Designing a minibinder against an Asterozoa sulfurtransferase

The target is a sulfurtransferase from Asterozoa, or possibly one domain of it. Its binding site spans helices and loops, with many glutamates alongside histidine, arginine, tyrosine and small nonpolar residues.

Target sequence: MSAESSQPPLEDEDHVYYDGLVRRIKSGNLQLIEVRNAPELEATGTIIENICHVPVPELADALHLPDEEFEARYGHRKPQKTDDNVVFTCRIGNRSLKALNIARELGYTKARHYPGGWTEWVKKNKLALPTK

The binder has 85 residues in three helices and starts as: SLEEEIRRLIREIIRINVIYYLGQRLGIKNYRLQARLRQLFAKKMKELRALMKEAGLESLFKEAIRYIARERKREAEEIERRIQQ

Predicted structure:
Amino acid sequence: MSAESSQPPLEDEDHVYYDGLVRRIKSGNLQLIEVRNAPELEATGTIIENICHVPVPELADALHLPDEEFEARYGHRKPQKTDDNVVFTCRIGNRSLKALNIARELGYTKARHYPGGWTEWVKKNKLALPTK
Amino acid sequence: SLEEEIRRLIREIIRINVIYYLGQRLGIKNYRLQARLRQLFAKKMKELRALMKEAGLESLFKEAIRYIARERKREAEEIERRIQQ
């Protein structure tokens, strides 16, 4: 007999899980930030179109930019420290957790990350192989 | 003059940012090019701030950012309209 417990919640203090992410994508209440490097994105694509792309090594500097400069540089509104809809994503959850820790130290106390990452996203969406 | 150099640098930054902005609006998925354009933009913005500081104009740097953003949007939208014709 399986020892499987209850389903995880949609979200918790640190995490937005798969079903929670799906809901946020549908509602539009989401600032999803992709923190993988550019060659990885070329190989796989991204969870959503026109994702905000801030690789981990530049995240702290990016979050220190004036709002207008962040927007000019990244093409997206700069996350605000009071926002509760900022979610980091990467391949498997390790780099997005690092990104979350960086943002939390800078005062983004409600930021979360998607721990399943690209690999879980592809598996659950059964996406066709990327076409280059 | 420093003022002339500042204007030339602002125009260069706008051109870089137009390419970036237009690529996003047209759905072009060249992620390496996008990353290089962000890095070049960041480098040129640092140069602009330093040059404006040398000229005694650092207090206007925020206004320069706003001008750049407005002009890149206007220019990119004009190009997009021409493509649609």

All structures and outcomes here are predicted by computation, and none is measured in a laboratory. Each mutant is compared with the parent sequence, meaning the best design so far, and every substitution is in the binder.

What does glutamate do in place of Gln39, a second-helix residue with no steady target contact?

Result: The mutant ranks better and becomes the parent sequence. Glu39 makes no steady contact either, so the contacts do not explain the gain.

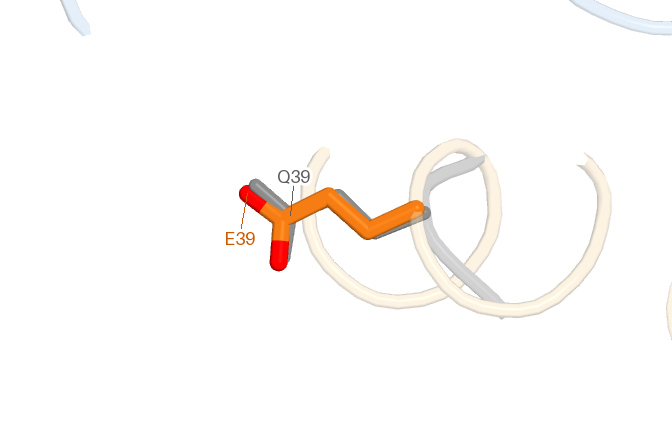
Glutamate (orange) in place of Gln39 (gray), with no target residue (blue in other close-ups) near enough to draw. These views use one predicted model apiece and draw its polar contacts as dashes; the text goes by what most predictions agree on, which may be fewer bonds.

What happens with glycine in place of Gln24, glutamine in place of Arg32, isoleucine in place of Phe41 and methionine in place of Arg66? The arginines form salt bridges with target Glu42 and Glu68, Phe41 rests against target Ala72 and Arg73, and Gln24 grazes the target's loops.

Result: It comes out far behind in the prediction, with no reliable binding pose. Losing positive charge and aromatic packing together may be responsible, but no single substitution can be blamed.

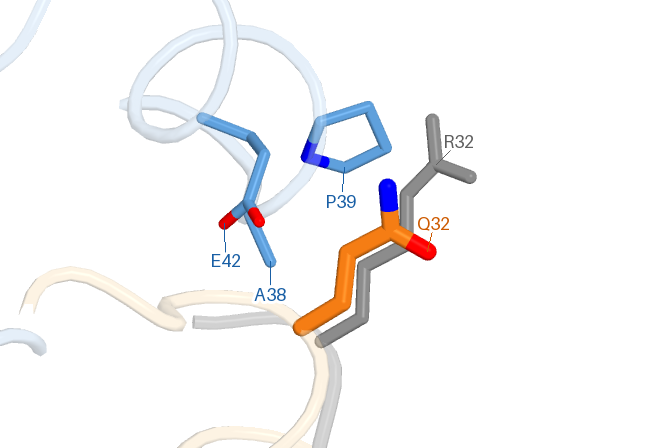
Glutamine in place of Arg32, with target Ala38, Pro39 and Glu42.

How does glutamine fare in place of Asn17, which hydrogen-bonds from the first helix to the backbone of target Ala72?

Result: This mutant ranks far worse. Gln17 only brushes that alanine, and binder Met45 loses contact with target Glu69. The extra methylene probably puts the amide out of position for the bond.

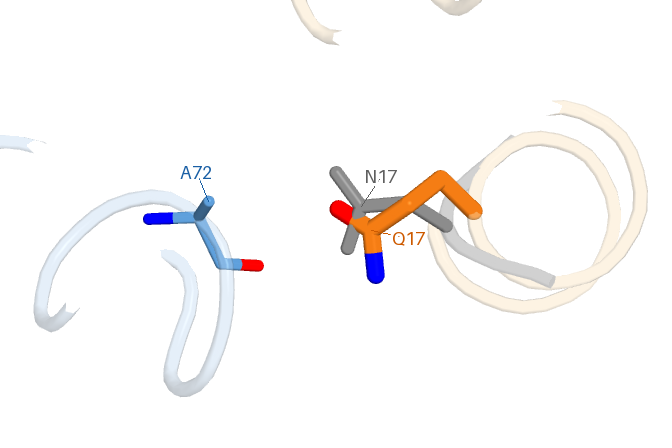
Glutamine in place of Asn17, beside target Ala72.

What about lysine in place of Ala69, a third-helix residue with no lasting target contact?

Result: Lysine comes out ahead in the prediction and joins Glu39 in the parent sequence. It lies against target Glu68, Glu71 and Ala72 and forms salt bridges with both glutamates. A long, positive side chain apparently reaches an acidic patch that alanine cannot.

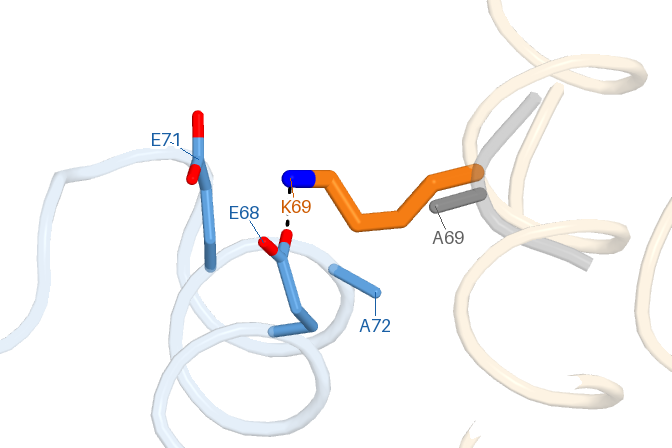
Lysine in place of Ala69, with target Glu68, Glu71 and Ala72.

What follows from glutamate in place of Leu40, which sits in the second helix without steadily touching the target?

Result: The two rank about level, and the parent sequence keeps leucine. Glu40 also stays out of the interface.

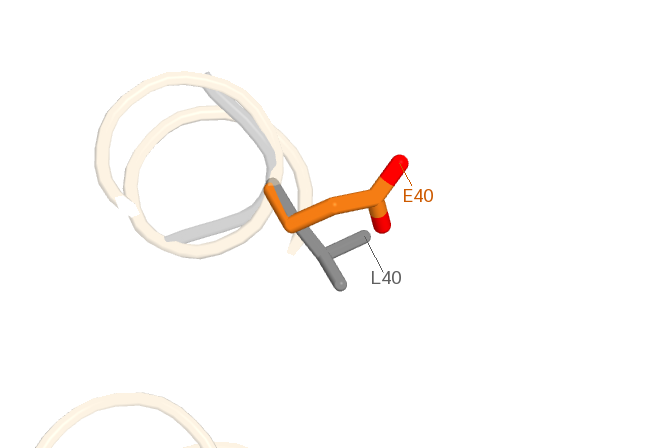
Glutamate in place of Leu40, with no target residue close enough to draw.

How does leucine do in place of Ile13, a first-helix residue that makes no steady contact with the target?

Result: It ranks far worse. Leu13 makes none either, but binder Gln24 loses a hydrogen bond to the backbone of target Tyr74, and binder Lys69 stops packing against target Glu68. The different branching may shift how the binder's helices fit together.

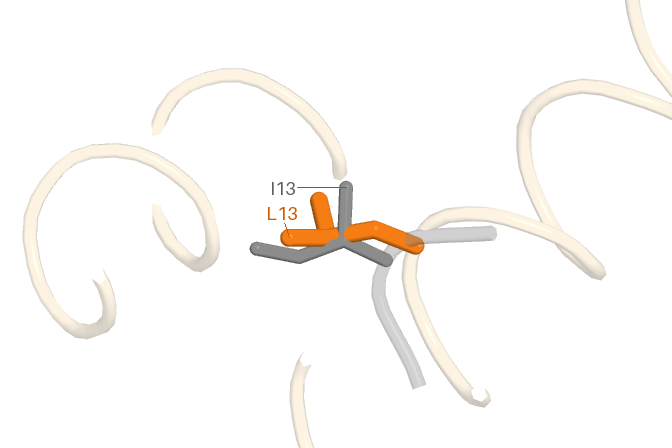
Leucine in place of Ile13, with no target residue close enough to draw.

What comes of glutamate in place of Arg32, glycine in place of Arg38, valine in place of Ile65 and isoleucine in place of Lys69? Arg32 and Lys69 pair with target glutamates, Arg38 hydrogen-bonds to target His53, and Ile65 touches target Pro66, Glu68 and Glu69.

Result: The mutant falls far behind in the prediction and cannot be placed confidently on the target. Removing positive charges while adding a negative one probably suits this acidic site poorly.

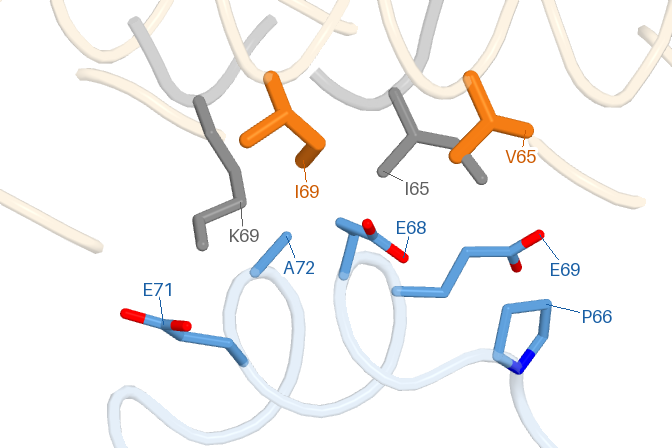
Isoleucine in place of Lys69 and valine in place of Ile65, with target Pro66, Glu68, Glu69 and Glu71.

What does isoleucine do in place of Arg38, the second-helix residue that bonds to target His53 and lies against target His53, Arg73 and Tyr74?

Result: It ranks far worse, and no dependable pose emerges. A short, branched hydrocarbon cannot donate a hydrogen bond, which may be part of the cause.

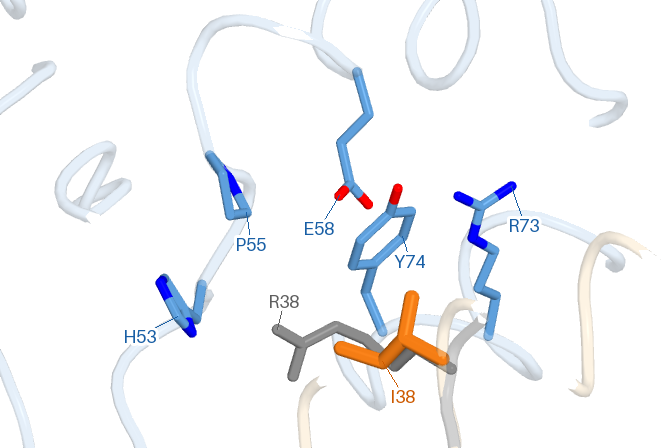
Isoleucine in place of Arg38, laid onto the parent's pose near target His53, Arg73 and Tyr74.

How about glycine in place of Arg38, phenylalanine in place of Met45, threonine in place of Ile65 and leucine in place of Arg72? Arg38 bonds to target His53, Met45 and Ile65 both touch target Glu69, and Arg72 skims target Glu71 and Ala72.

Result: This combination comes out far behind in the prediction, its placement uncertain. The effects of the individual substitutions cannot be separated here.

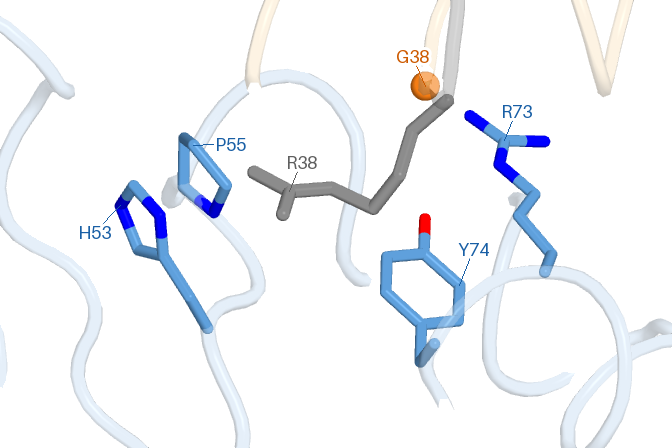
Glycine in place of Arg38, laid onto the parent's pose near target His53, Arg73 and Tyr74.

What happens with tryptophan in place of Tyr20, isoleucine in place of Phe41, glutamate in place of Arg66 and arginine in place of Lys69? Tyr20 bonds to the backbone of target Tyr74 and, like Phe41, touches target Arg73. Arg66 grazes target Glu68, while Lys69 pairs with target Glu68 and Glu71.

Result: The mutant ranks far worse and lacks a convincing pose. Altered packing around target Arg73 and a new negative charge near target Glu68 are both plausible causes.

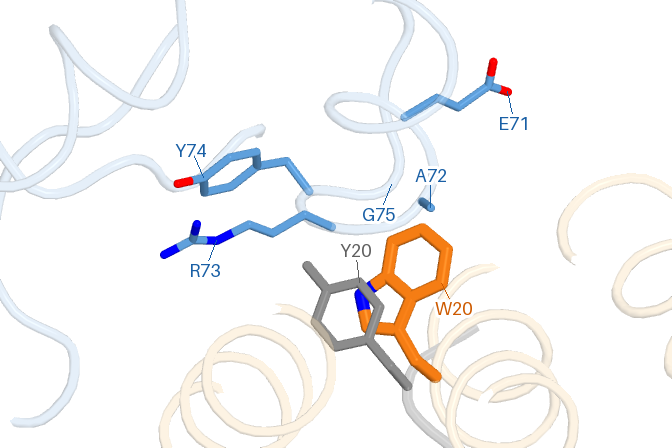
Tryptophan in place of Tyr20, with target Ala72, Arg73, Tyr74 and Gly75.

What does glycine alone do in place of Arg38, the partner of target His53, Arg73 and Tyr74?

Result: Glycine lands far behind in the prediction, with no trustworthy pose. Removing this side chain is therefore enough for a large setback, even without the substitutions that accompany it in earlier mutants.

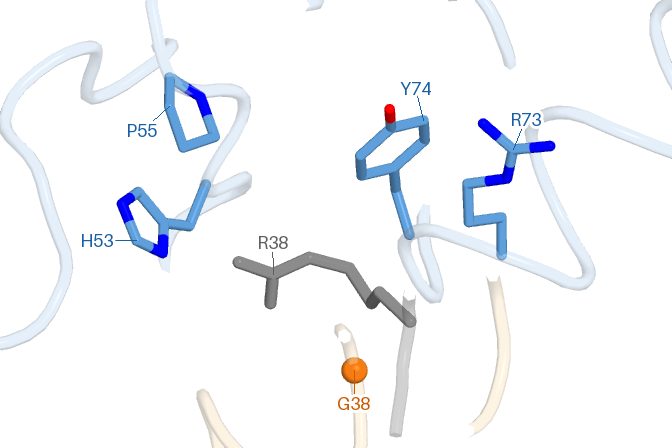
Glycine in place of Arg38, with target His53, Pro55, Arg73 and Tyr74.

How does isoleucine alone fare in place of Lys69, which forms salt bridges with target Glu68 and Glu71?

Result: It ranks worse. Ile69 still rests against target Glu68 and Ala72 but has no salt bridges, suggesting that lysine's charge contributes beyond its packing.

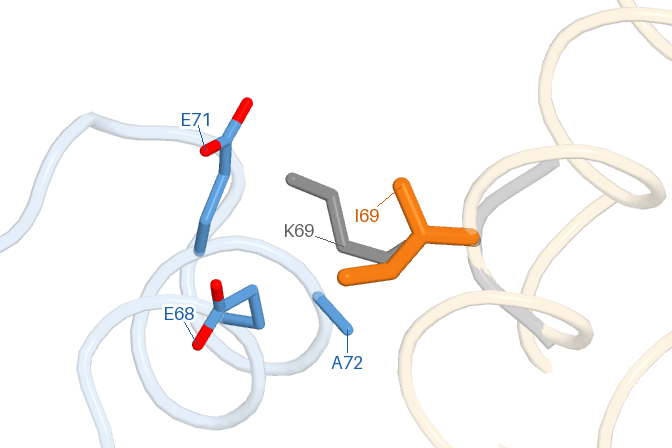
Isoleucine in place of Lys69, with target Glu68, Glu71 and Ala72.

What about lysine in place of Arg38, opposite target His53, Arg73 and Tyr74?

Result: The mutant ranks far worse, and its position on the target is unresolved. Positive charge alone seems insufficient. Arginine's flat guanidinium group probably offers a reach and bonding geometry that lysine's amine lacks.

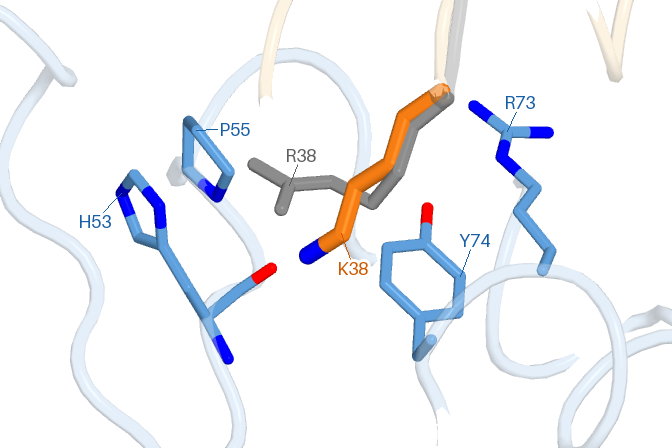
Lysine in place of Arg38, laid onto the parent's pose near target His53, Arg73 and Tyr74.

What follows from alanine in place of Arg72, a third-helix residue in light contact with target Glu71 and Ala72?

Result: Alanine comes out far behind in the prediction and makes no steady contact. Binder Lys73 gains a salt bridge with target Glu71, while binder Gln24 loses its bond to target Tyr74. The arginine may help through longer-range attraction, although its light contacts do not explain so large a drop.

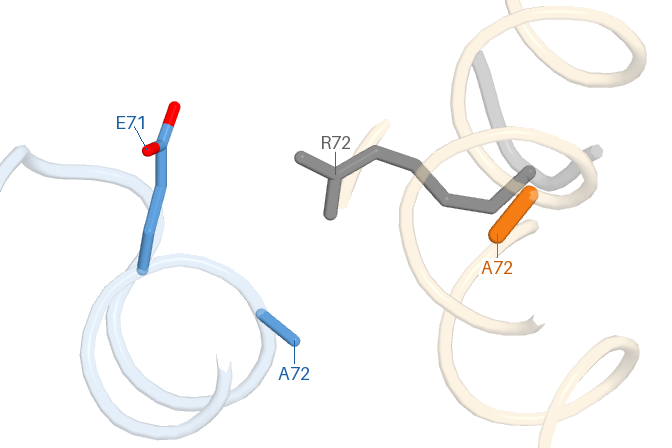
Alanine in place of binder Arg72, with target Glu71 and Ala72.

What comes of leucine in place of Tyr31, glutamine in place of Arg38, glycine in place of Ala42 and tyrosine in place of Lys69? Tyr31 nestles among target Ala38, Leu41, Glu42 and Thr46. Arg38 and Ala42 touch target Arg73, and Lys69 pairs with target glutamates.

Result: It ranks far worse, with no reliable pose. Losing Arg38 may be sufficient, though the other substitutions could add to the cost.

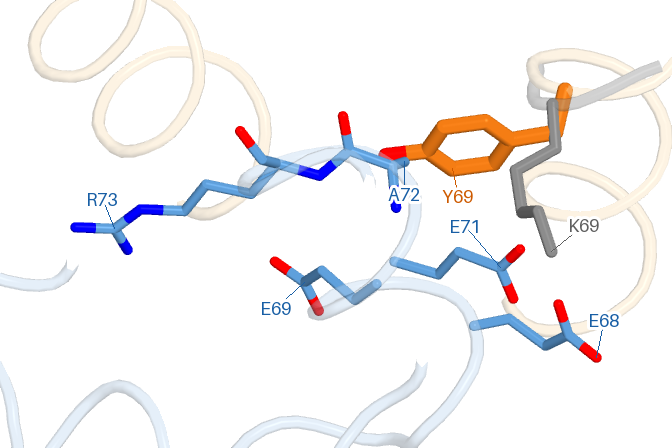
Tyrosine in place of Lys69, laid onto the parent's pose near target Glu68, Glu71 and Ala72.

How about isoleucine in place of Glu3, phenylalanine in place of Tyr31, lysine in place of Arg38 and leucine in place of Lys69? Glu3 has no steady target contact, while the others meet the target around Leu41, His53 and Glu68, respectively.

Result: This mutant falls far behind in the prediction. Ile3 stays off the target, Phe31 no longer touches target Ala38, and Leu69 makes no salt bridges. Lys38 does bond to target His53, but binder Gln24 and Met45 lose contacts. The losses probably add up.

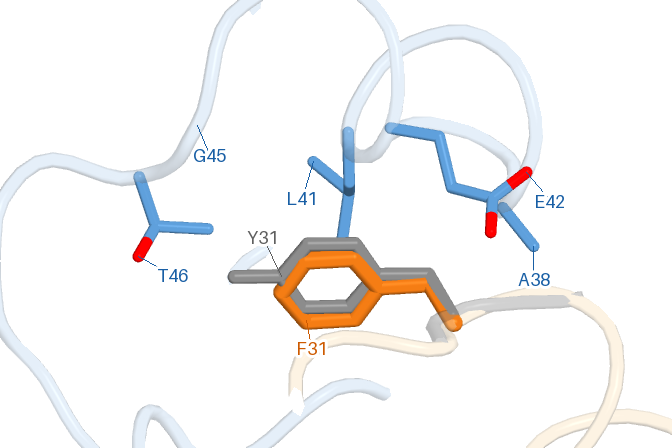
Phenylalanine in place of Tyr31, with target Ala38, Leu41, Glu42 and Thr46.

What happens with threonine in place of Val18, methionine in place of Tyr20, arginine in place of Tyr21 and lysine in place of Gln34? Only Tyr20 makes steady contact, lying against target Arg73 and Tyr74 and bonding to the latter's backbone.

Result: The mutant ranks better, and all four substitutions enter the parent sequence. Met20 touches target Arg73, while the other three stay out of the interface. Binder Gln24 trades its backbone partner, target Tyr74, for Gly75 and settles against target Asn50 and Gly75. That closer fit may help, but no substitution can be credited alone.

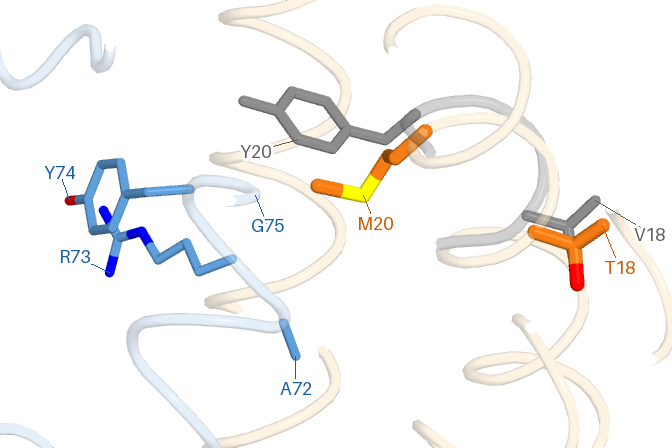
Methionine in place of Tyr20 and threonine in place of Val18, with target Ala72, Arg73, Tyr74 and Gly75.

What does histidine do in place of Arg38, which in this parent bonds to target His53 and touches target Arg73 and Tyr74?

Result: It ranks far worse. His38 touches target Tyr74 and bonds to the backbone of target Arg73, but seems too short to reach target His53.

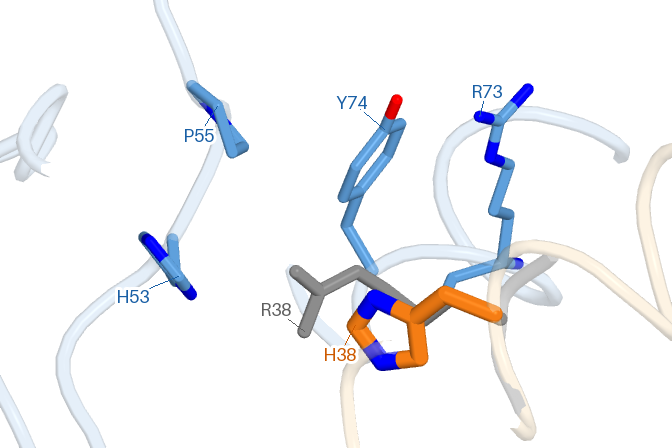
Histidine in place of Arg38, with target His53, Pro55, Arg73 and Tyr74.

How does valine fare in place of Asn17, which bonds to the backbone of target Ala72?

Result: Valine comes out behind in the prediction and only grazes that alanine. Binder Arg21 gains a bond to the backbone of target Glu71, but binder Met20, Lys62 and Lys69 each lose packing. The likely cause is that valine's side chain cannot hydrogen-bond.

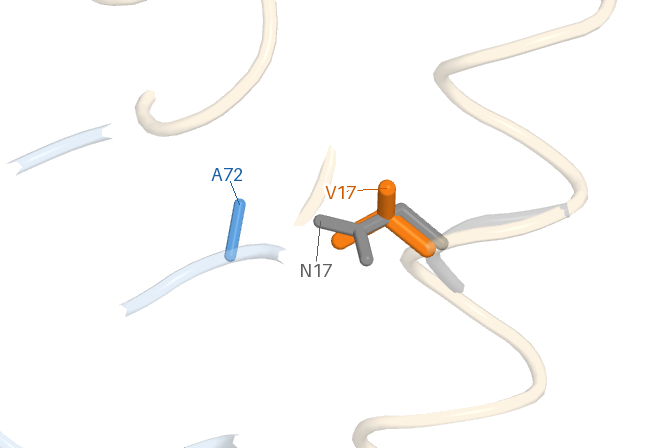
Valine in place of Asn17, beside target Ala72.

The best design overall carries Thr18, Met20, Arg21, Lys34, Glu39 and Lys69. It ranks far better than the starting design, and its interface is predicted with confidence.

Final sequence: SLEEEIRRLIREIIRINTIMRLGQRLGIKNYRLKARLRELFAKKMKELRALMKEAGLESLFKEAIRYIKRERKREAEEIERRIQQ

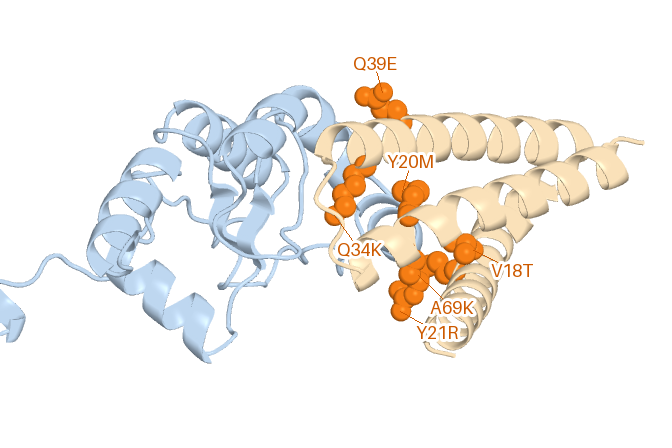
The final complex, with the target pale blue, the binder pale orange and side chains that differ from the start as orange spheres.

The predictions favor a binder with precisely fitted polar side chains: arginine at position 38 for target His53, Arg73 and Tyr74, and asparagine at 17 for the backbone of target Ala72. They also favor lysine at 69, facing target Glu68 and Glu71.

In the rest of the modelled interface, binder Lys29 pairs with target Glu49, and binder Gln24 bonds to target Asn50 and Gly75. Packing comes from binder Tyr31 and Arg32 around target Glu42, binder Met20, Phe41 and Ala42 around target Arg73, and binder Met45, Lys62 and Ile65 along target Pro66 to Glu69. None of these positions is varied alone, so their requirements are less certain.

The predictions argue against replacing binder Arg38, even with lysine, lengthening or removing the amide of binder Asn17, or stripping positive charge from beside the target's glutamates. They also favor keeping binder Ile13 and Arg72, which show that a residue with little or no target contact can still matter.